# Editing an antibody Fv against a bacterial DUF2442 domain-containing protein

The starting design was an antibody Fv that sat across the strands and the last helix of a bacterial DUF2442 domain-containing protein.

Target: MFPHITEAKYIDGYKLWLKFNDGTEGRIDLSSELYGEIFEPLKDINYFRQFSIQGNTVAWENGADFAPEFLREHIT

Starting design: VH: EVQLQESGPGLVKPSQSLSLTCTVTGYSITSPAEWNWLRQLPGNKLEWMGYIDFDGDTNYNPSLKRRISITRDTSKNQFFLQLNSVTTEDTATYYCARLNYRLDDAMDYWGQGTSVTVSS VL: DIQMTQTTSSLSASLGDRVTISCRASQDIRNHLNWYQQKPDGTVKLLIYYASKLQSGVPSRFSGSGSGTDYSLTISNLDQDDIATYFCQQARRSPYTFGGGTKLEIK

Structure prediction before any mutation:
């Protein structure tokens, strides 16, 4: 069964709290992941905070998102 | 400077509830952080019990989740531990601590600790 | 749950010595390892976070190292103020767990 993000909230800096469909929850720091053209706008904290749950993961209006399995592996 | 201080009764009878208060000064409990309860059991056994975060969301150790409740009063800058149906195995020193998101989720400020004995 | 093991429960050393306290995790914790000092009066302070980063106000004679499952705290030039119990703690996965502690005494 593939992990799905069911809830997400902004914590501080580039850190999010995530909850998955299996009930697992944790924090993830995305600061080292914001490289490349589609992720560059996310370096603006105000834009970074404007995420939503799309396609069972965290995503932004410009099309940036993260693979759910990457998030699941790296939450703490 | 951030300071945390535990308070509450030092003696509780078996089957009753343990209730403790952590008073926080120098930092708002609604600012980014997690507000933790821990205990040290006999034999130096430190156990994480759970937290309430800056938004009021809670996360509990599965070993305690049927008996534990963590709440807060943001107007007093306090958070609370309730542990139900205690036994002598709950005799411990109880700590509150701040988890700092900027320090890789380490607990950077701890209360002084308060001793609680569960005895008839 | 991730088990944290400090095999040395107590350690005795002389002023000015260098000591190393070991901590082992039951699985890879990716450097999410913190060290705490508990003084005899019960007060607790953070020393090291993320395996090797020194907390503000902690003397540089404290250092942390390791990776994967094996981590160490090194205390150089031991001082009387270093009489304490030292705990490692993993922050990789909830429930966050502690080692059993290593009590340091100065002879």
């Amino acid at each position: 069964m593939f992990p799905h993000i069911t809830e997400a909230k902004y914590i501080d800096g580039y850190k999010l709290w995530l909850k998955f469909n299996d009930g697992t929850e944790g924090r993830i720091d995305l600061s080292s992941e914001l490289y490349g053209e589609i992720f560059e706008p996310l370096k603006d904290i105000n834009y970074f905070r404007q995420f939503s749950i799309q396609g069972n993961t965290v995503a932004w209006e410009n099309g940036a998102d993260f693979a759910p399995e990457f998030l699941r592996e790296h939450i703490t | 400077e951030v300071q945390l201080q535990e308070s509450g009764p030092g003696l509780v009878k078996p089957s009753q509830s343990l209730s403790l208060t952590c008073t926080v000064t120098g930092y708002s409990i609604t600012s980014p952080a997690e507000w933790n309860w821990l205990r040290q059991l006999p034999g130096n056994k430190l156990e994480w019990m759970g937290y309430i975060d800056f938004d009021g969301d809670t996360n509990y150790n599965p070993s305690l989740k049927r008996r534990i409740s963590i709440t807060r009063d943001t107007s007093k800058n306090q958070f609370f531990l309730q542990l139900n149906s205690v036994t002598t195995e709950d005799t411990a020193t109880y700590y509150c601590a701040r988890l700092n998101y900027r320090l890789d989720d380490a607990m950077d400020y701890w209360g002084q600790g308060t001793s609680v004995t569960v005895s008839s | 749950d991730i088990q944290m093991t400090q095999t040395t429960s107590s350690l005795s050393a002389s002023l000015g010595d260098r000591v190393t306290i070991s901590c082992r995790a039951s699985q890879d914790i990716r450097n999410h390892l913190n060290w705490y000092q508990q003084k005899p009066d019960g007060t607790v302070k953070l020393l090291i976070y993320y395996a090797s980063k020194l907390q503000s106000g902690v003397p540089s004679r404290f250092s942390g190292s390791g990776s994967g499952t094996d981590y160490s705290l090194t205390i150089s030039n031991l001082d009387q103020d270093d009489i304490a119990t030292y705990f490692c703690q993993q922050a990789r996965r909830s429930p966050y767990t502690f080692g059993g502690g290593t009590k340091l005494e100065i002879k």

All structures and binding outcomes described here were computed, and none was measured. Numbering runs sequentially along each chain.

Heavy D53, D55 and D57 gathered around target K9, heavy E34 and D105 paired with target R27, and heavy R102 paired with target D12. Heavy F54 and Y101 rested on target I11. The light chain mainly faced the target's tail, from R72 to T76.

## Heavy Y101F

Heavy Y101 lay against target I11, K15 and R27, with a backbone hydrogen bond to K15. Removing its hydroxyl made predicted binding much weaker than for the starting design. The mutant could not be placed reliably, so no contacts explained the loss.

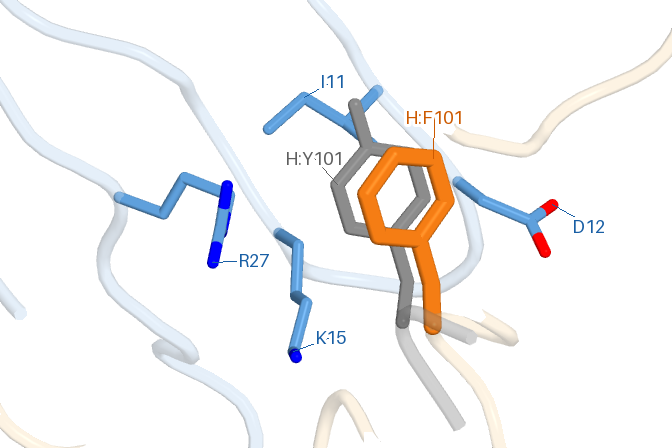
Heavy Y101F near target I11, D12, K15 and R27, with the old side chain gray, the new one orange and target residues blue. Only one of the repeated predictions is pictured each time, with dashes for its possible hydrogen bonds; some don't hold up in repeat predictions, and the text doesn't count them.

## Heavy E34V

Valine replaced heavy E34, which formed a salt bridge with target R27. Predicted affinity fell sharply. No dependable pose emerged, plausibly because a short nonpolar side chain cannot balance the arginine's charge.

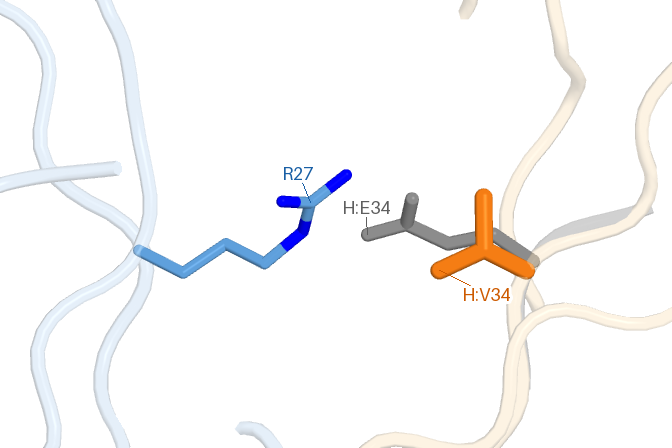
Heavy E34V, laid onto the earlier design's pose, beside target R27.

## Heavy D57Q, light H32Y and light R93G

Before these edits, heavy D57 paired with target K9, light H32 touched target T76, and light R93 sat near the like-charged target R72. Predicted binding was greatly reduced, and the pose was uncertain. Any relief of repulsion may have been outweighed by tyrosine's bulk or glycine's flexibility, though no edit was isolated.

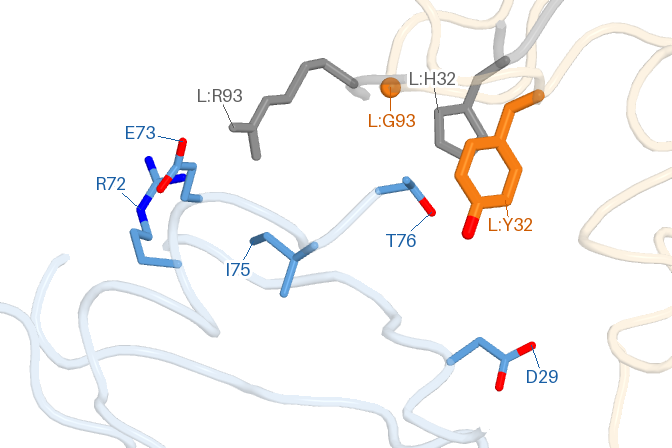
Light R93G and H32Y with target D29, R72, E73, I75 and T76.

## Heavy D55E, Y101N and D105G

Heavy D55 paired with target K9, and heavy Y101 covered target I11, K15 and R27. Heavy D105 bridged to target K15 and R27 and hydrogen-bonded to target T76. With all three edited, predicted affinity decreased steeply. The complex was poorly defined, perhaps because a ring and a charge had left the same patch.

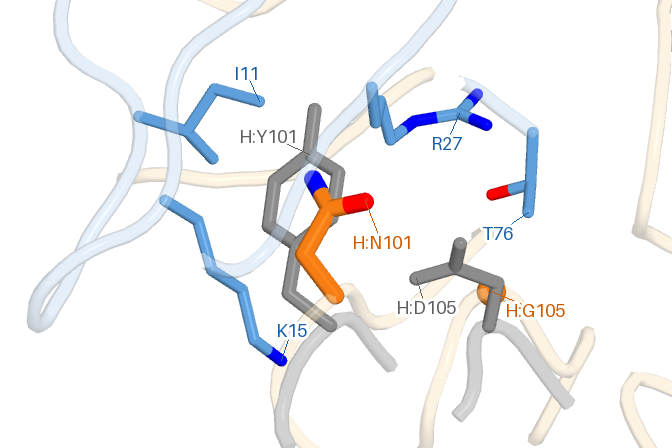
Heavy Y101N and D105G with target I11, K15, R27 and T76.

## Heavy Y51V, heavy R102S and light R92K

Heavy Y51 grazed target E25 and R27, and heavy R102 paired with target D12. Light R92 formed a salt bridge with target E73 and hydrogen bonds to the target backbone at E73 and I75. The mutant's predicted binding was far weaker, with no trustworthy placement. Serine's lack of charge or lysine's more limited hydrogen bonding could have contributed.

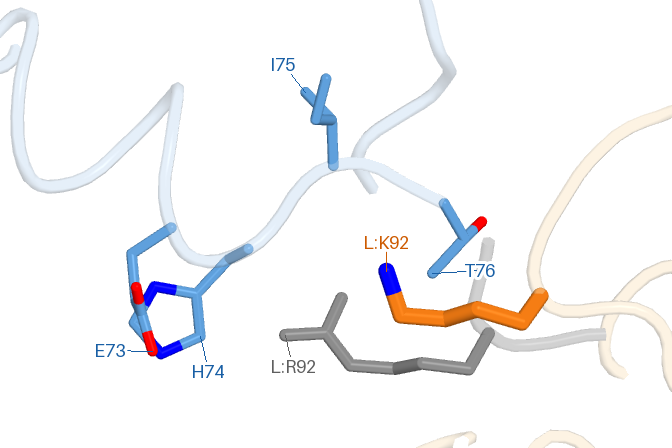
Light R92K with target E73, H74, I75 and T76.

## Heavy R102D

This edit reversed the charge of heavy R102, the partner of target D12. It was expected to reduce affinity severely. The new contacts were unresolved, but trading attraction for repulsion between aspartates was the likely cause.

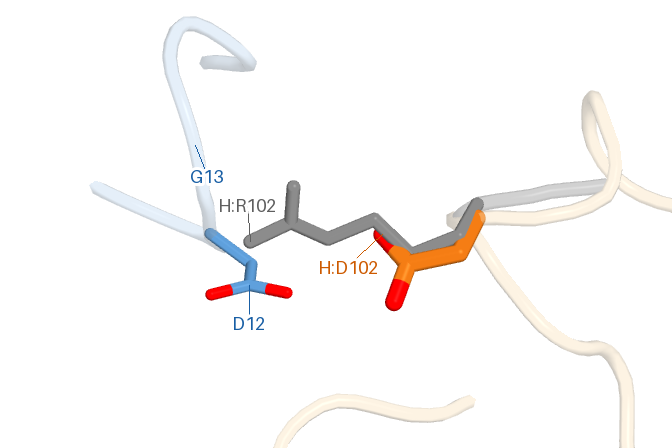
Heavy R102D, superimposed on the earlier design's pose, near target D12 and G13.

## Light R30Q

Light R30 lay against target E73 in a salt bridge and hydrogen-bonded to target H74. With glutamine there, predicted affinity fell, though less steeply than in the preceding mutants. The pose was unreliable. Glutamine can still form hydrogen bonds, so arginine's charge or reach probably mattered.

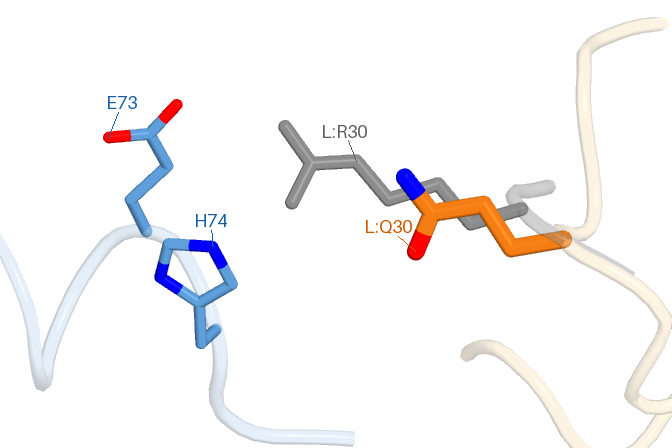
Light R30Q beside target E73 and H74.

## Heavy E34S, D57E and N59D

Heavy E34 and D57 paired with target R27 and K9, respectively, while heavy N59 brushed target E25. Together the edits left predicted binding much reduced and the placement in doubt. Possible causes included the lost partner for target R27 and a new acid near target E25.

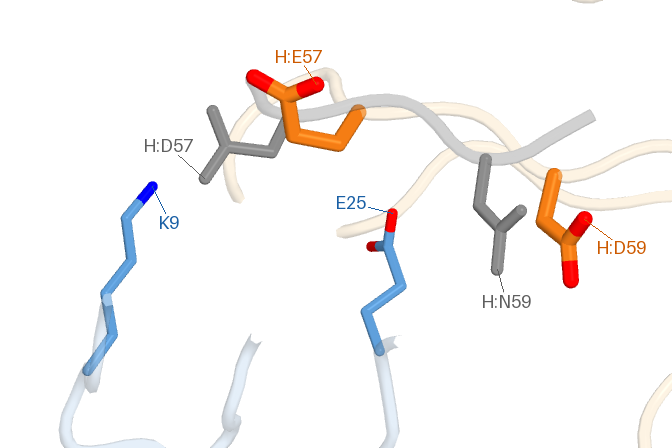
Heavy D57E and N59D with target K9 and E25.

## Heavy D57L

Leucine replaced heavy D57, part of the acidic cluster around target K9. Predicted affinity rose, and this mutant displaced the starting design as the running best. Heavy L57 packed against target W17, and heavy E34 gained packing against target R27. With heavy D53 and D55 still serving the lysine, this position was probably better spent covering the tryptophan's nonpolar ring.

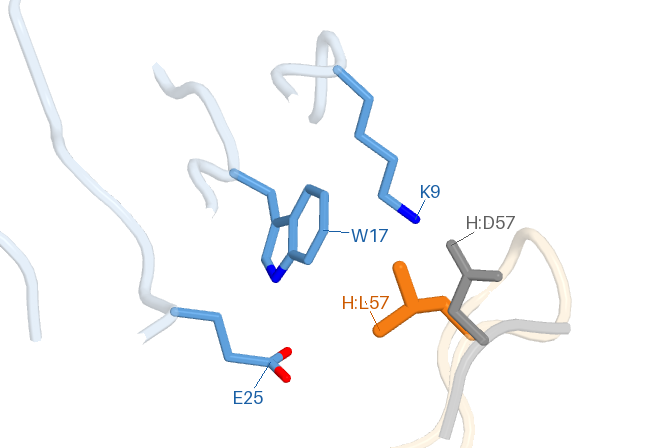
Heavy D57L with target K9, W17 and E25.

## Heavy Y101F on the D57L background

In the new running best, heavy Y101 still rested on target I11, K15 and R27. Phenylalanine made predicted binding far weaker. The ring kept its contacts with target I11 and R27, and the backbone hydrogen bond to target K15 survived, but packing on that lysine disappeared. The hydroxyl seemed to matter in both backgrounds, although so small a contact change did not explain the size of the loss.

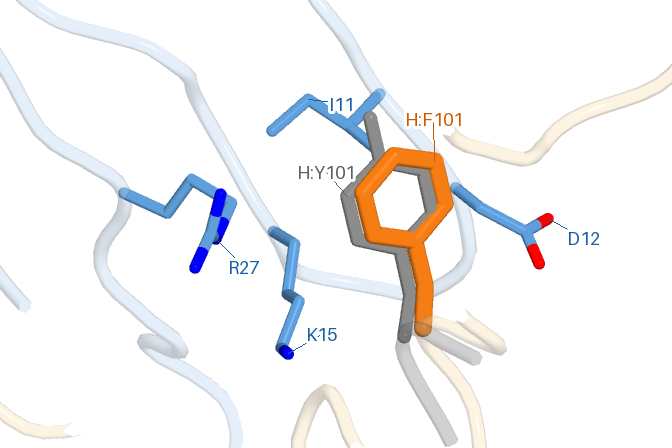
Heavy Y101F with target I11, D12, K15 and R27.

## Heavy D53N, heavy L57F and light R92M

Heavy D53 paired with target K9, heavy L57 covered target W17, and light R92 held target E73 and I75. Editing them brought a large decrease in predicted affinity. No reliable complex formed. Lost charge pairing was a plausible reason, and the phenylalanine's own effect could not be separated out.

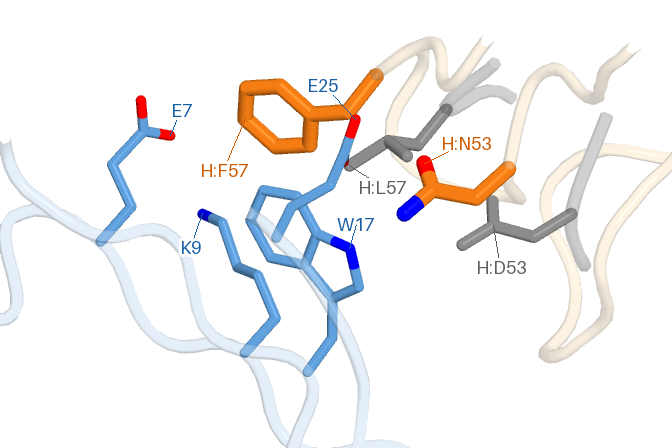
Heavy L57F and D53N with target E7, K9, W17 and E25.

## Heavy N59G, heavy D105Q and light R30Y

Heavy N59 skimmed target E25, heavy D105 engaged target K15, R27 and T76, and light R30 met target E73 and H74. Predicted binding was much weaker than for the running best. The mutant's position was unsettled, perhaps because each chain had lost a charge that complemented the target.

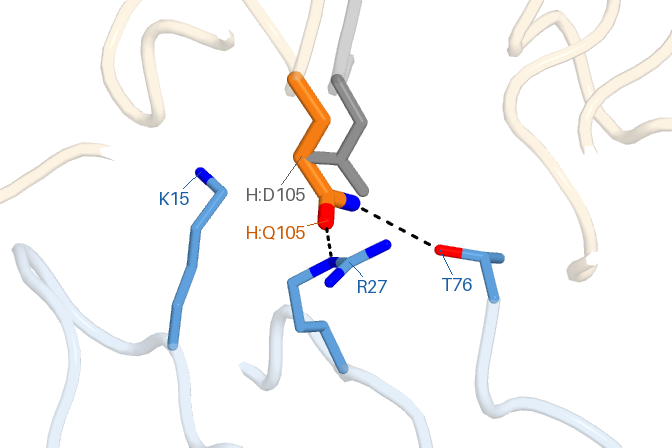
Heavy D105Q with target K15, R27 and T76.

## Heavy Y101V, heavy R102L and light R93E

Heavy Y101 leaned on target I11, K15 and R27, beside the salt bridge from heavy R102 to target D12. Light R93, still near the charge of target R72, now hydrogen-bonded to the target backbone at R72, E73 and I75. The combination was expected to reduce affinity greatly, and it gave no credible pose. Glutamate might have suited target R72, but any benefit was probably swamped by lost packing and polar contacts.

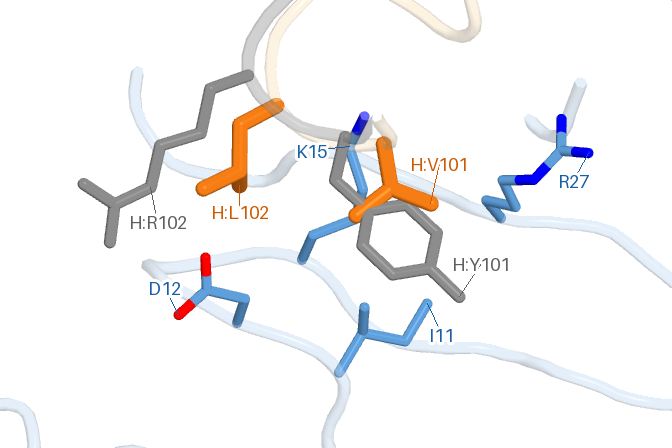
Heavy Y101V and R102L, overlaid on the earlier design's pose, with target I11, D12, K15 and R27.

## Heavy N59K, heavy L99E and light R92F

Heavy N59 and L99 made only glancing contact with target E25 and R27, respectively, whereas light R92 bonded to target E73 and I75. Predicted affinity fell a long way. Although the new charges looked complementary, the interface could not be resolved. Phenylalanine cannot supply arginine's polar contacts, and the added glutamate may have been costly to bury.

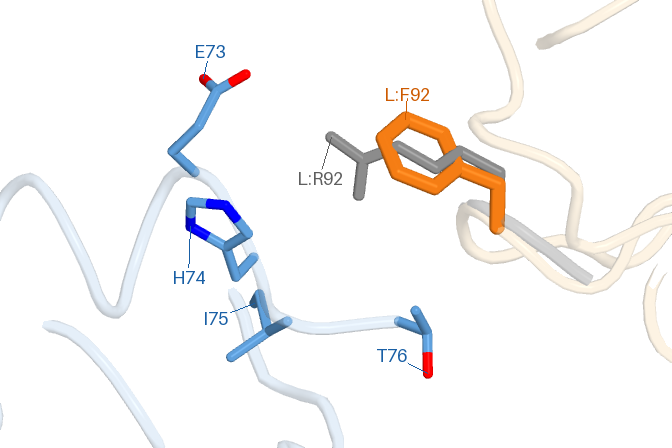
Light R92F, laid onto the earlier design's pose, with target E73, H74, I75 and T76.

## Heavy Y51F, F54Y and N59L

Heavy Y51 just reached target R27, heavy F54 rested on target I11, and heavy N59 grazed target E25. Predicted binding was stronger, and these edits joined heavy D57L in the running best.

Heavy F51 now packed against target W17, and heavy L59 against target E25. Heavy Y54 stayed on target I11 and added a hydrogen bond to the backbone of target Y10. Elsewhere, heavy E34 lost its packing on target R27, heavy Y101 lost its packing on target K15, and heavy D104 approached the like-charged target D29. Broader nonpolar contact and the new hydrogen bond probably outweighed these changes, but no single edit could be credited.

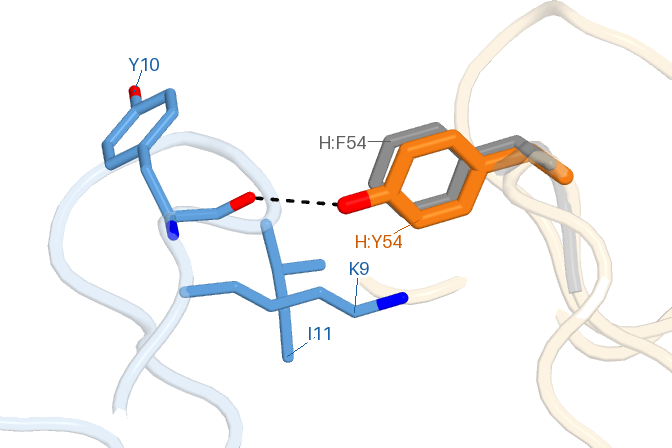
Heavy F54Y with target K9, Y10 and I11.

## Heavy D55S, heavy L57N and light Y96F

Heavy D55 paired with target K9, and heavy L57 covered target W17. Light Y96 hydrogen-bonded to target R27 and lay against target T76. Relative to the running best, predicted affinity decreased sharply.

Heavy S55 made no lasting contact, heavy N57 only brushed target K9, and light F96 scarcely reached target R27. The hydrogen bond from heavy Y54 shifted along the target backbone from Y10 to I11. The loss likely reflected some mix of missing charge pairing, packing and hydrogen bonding.

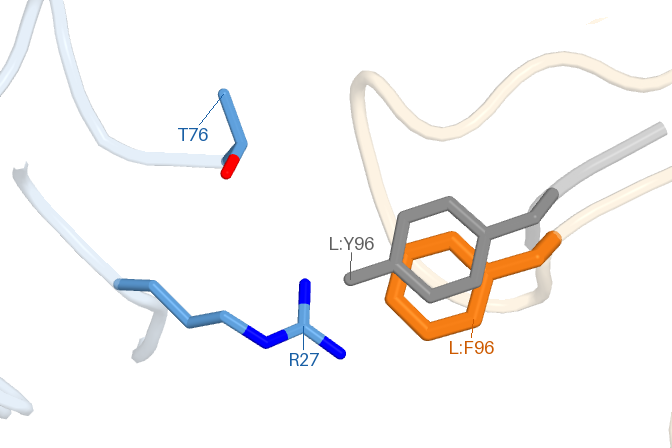
Light Y96F with target R27 and T76.

## The final design: heavy Y51F, F54Y, D57L and N59L

The overall best carried these four edits, all in the heavy chain's second binding loop, CDR-H2. Its predicted binding was far stronger than the starting design's, and its interface was modelled with confidence.

Final design: VH: EVQLQESGPGLVKPSQSLSLTCTVTGYSITSPAEWNWLRQLPGNKLEWMGFIDYDGLTLYNPSLKRRISITRDTSKNQFFLQLNSVTTEDTATYYCARLNYRLDDAMDYWGQGTSVTVSS VL: DIQMTQTTSSLSASLGDRVTISCRASQDIRNHLNWYQQKPDGTVKLLIYYASKLQSGVPSRFSGSGSGTDYSLTISNLDQDDIATYFCQQARRSPYTFGGGTKLEIK

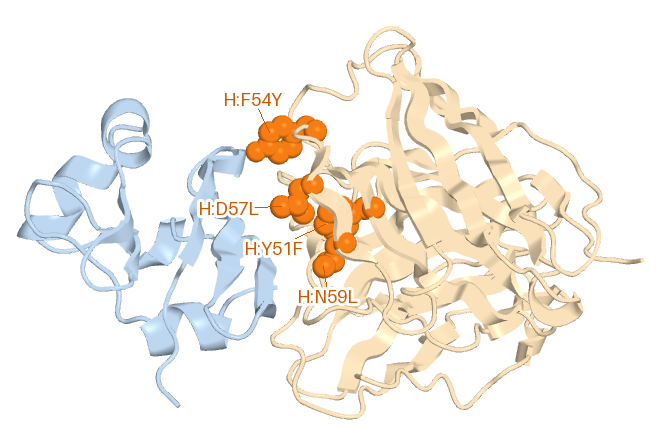
The whole final complex, with the target pale blue, the binder pale orange and side chains that differ from the start as orange spheres.

## What this target wants from a binder

The predictions favored matched charges: aspartates at heavy 53 and 55 for target K9, glutamate at heavy 34 for target R27, and aspartate at heavy 105 for target K15 and R27. They favored arginine at heavy 102 for target D12, and at light 30 and 92 for the target's tail around E73. Single edits supported heavy E34, heavy R102 and light R30. The case for the others, and for light Y96 beside target R27, rested on contacts and combined edits.

Among those charges, the predictions favored nonpolar packing: leucine at heavy 57 against target W17 and, as a set, phenylalanine at heavy 51, tyrosine at heavy 54 and leucine at heavy 59. Heavy 101, over target I11 and R27, did best as tyrosine, and even phenylalanine was a poor substitute.

The edits to avoid, by these predictions, were those that stripped that tyrosine's hydroxyl or removed or reversed a paired charge. The exception was heavy D57L, where the target's lysine kept other partners and the new side chain found a tryptophan to cover.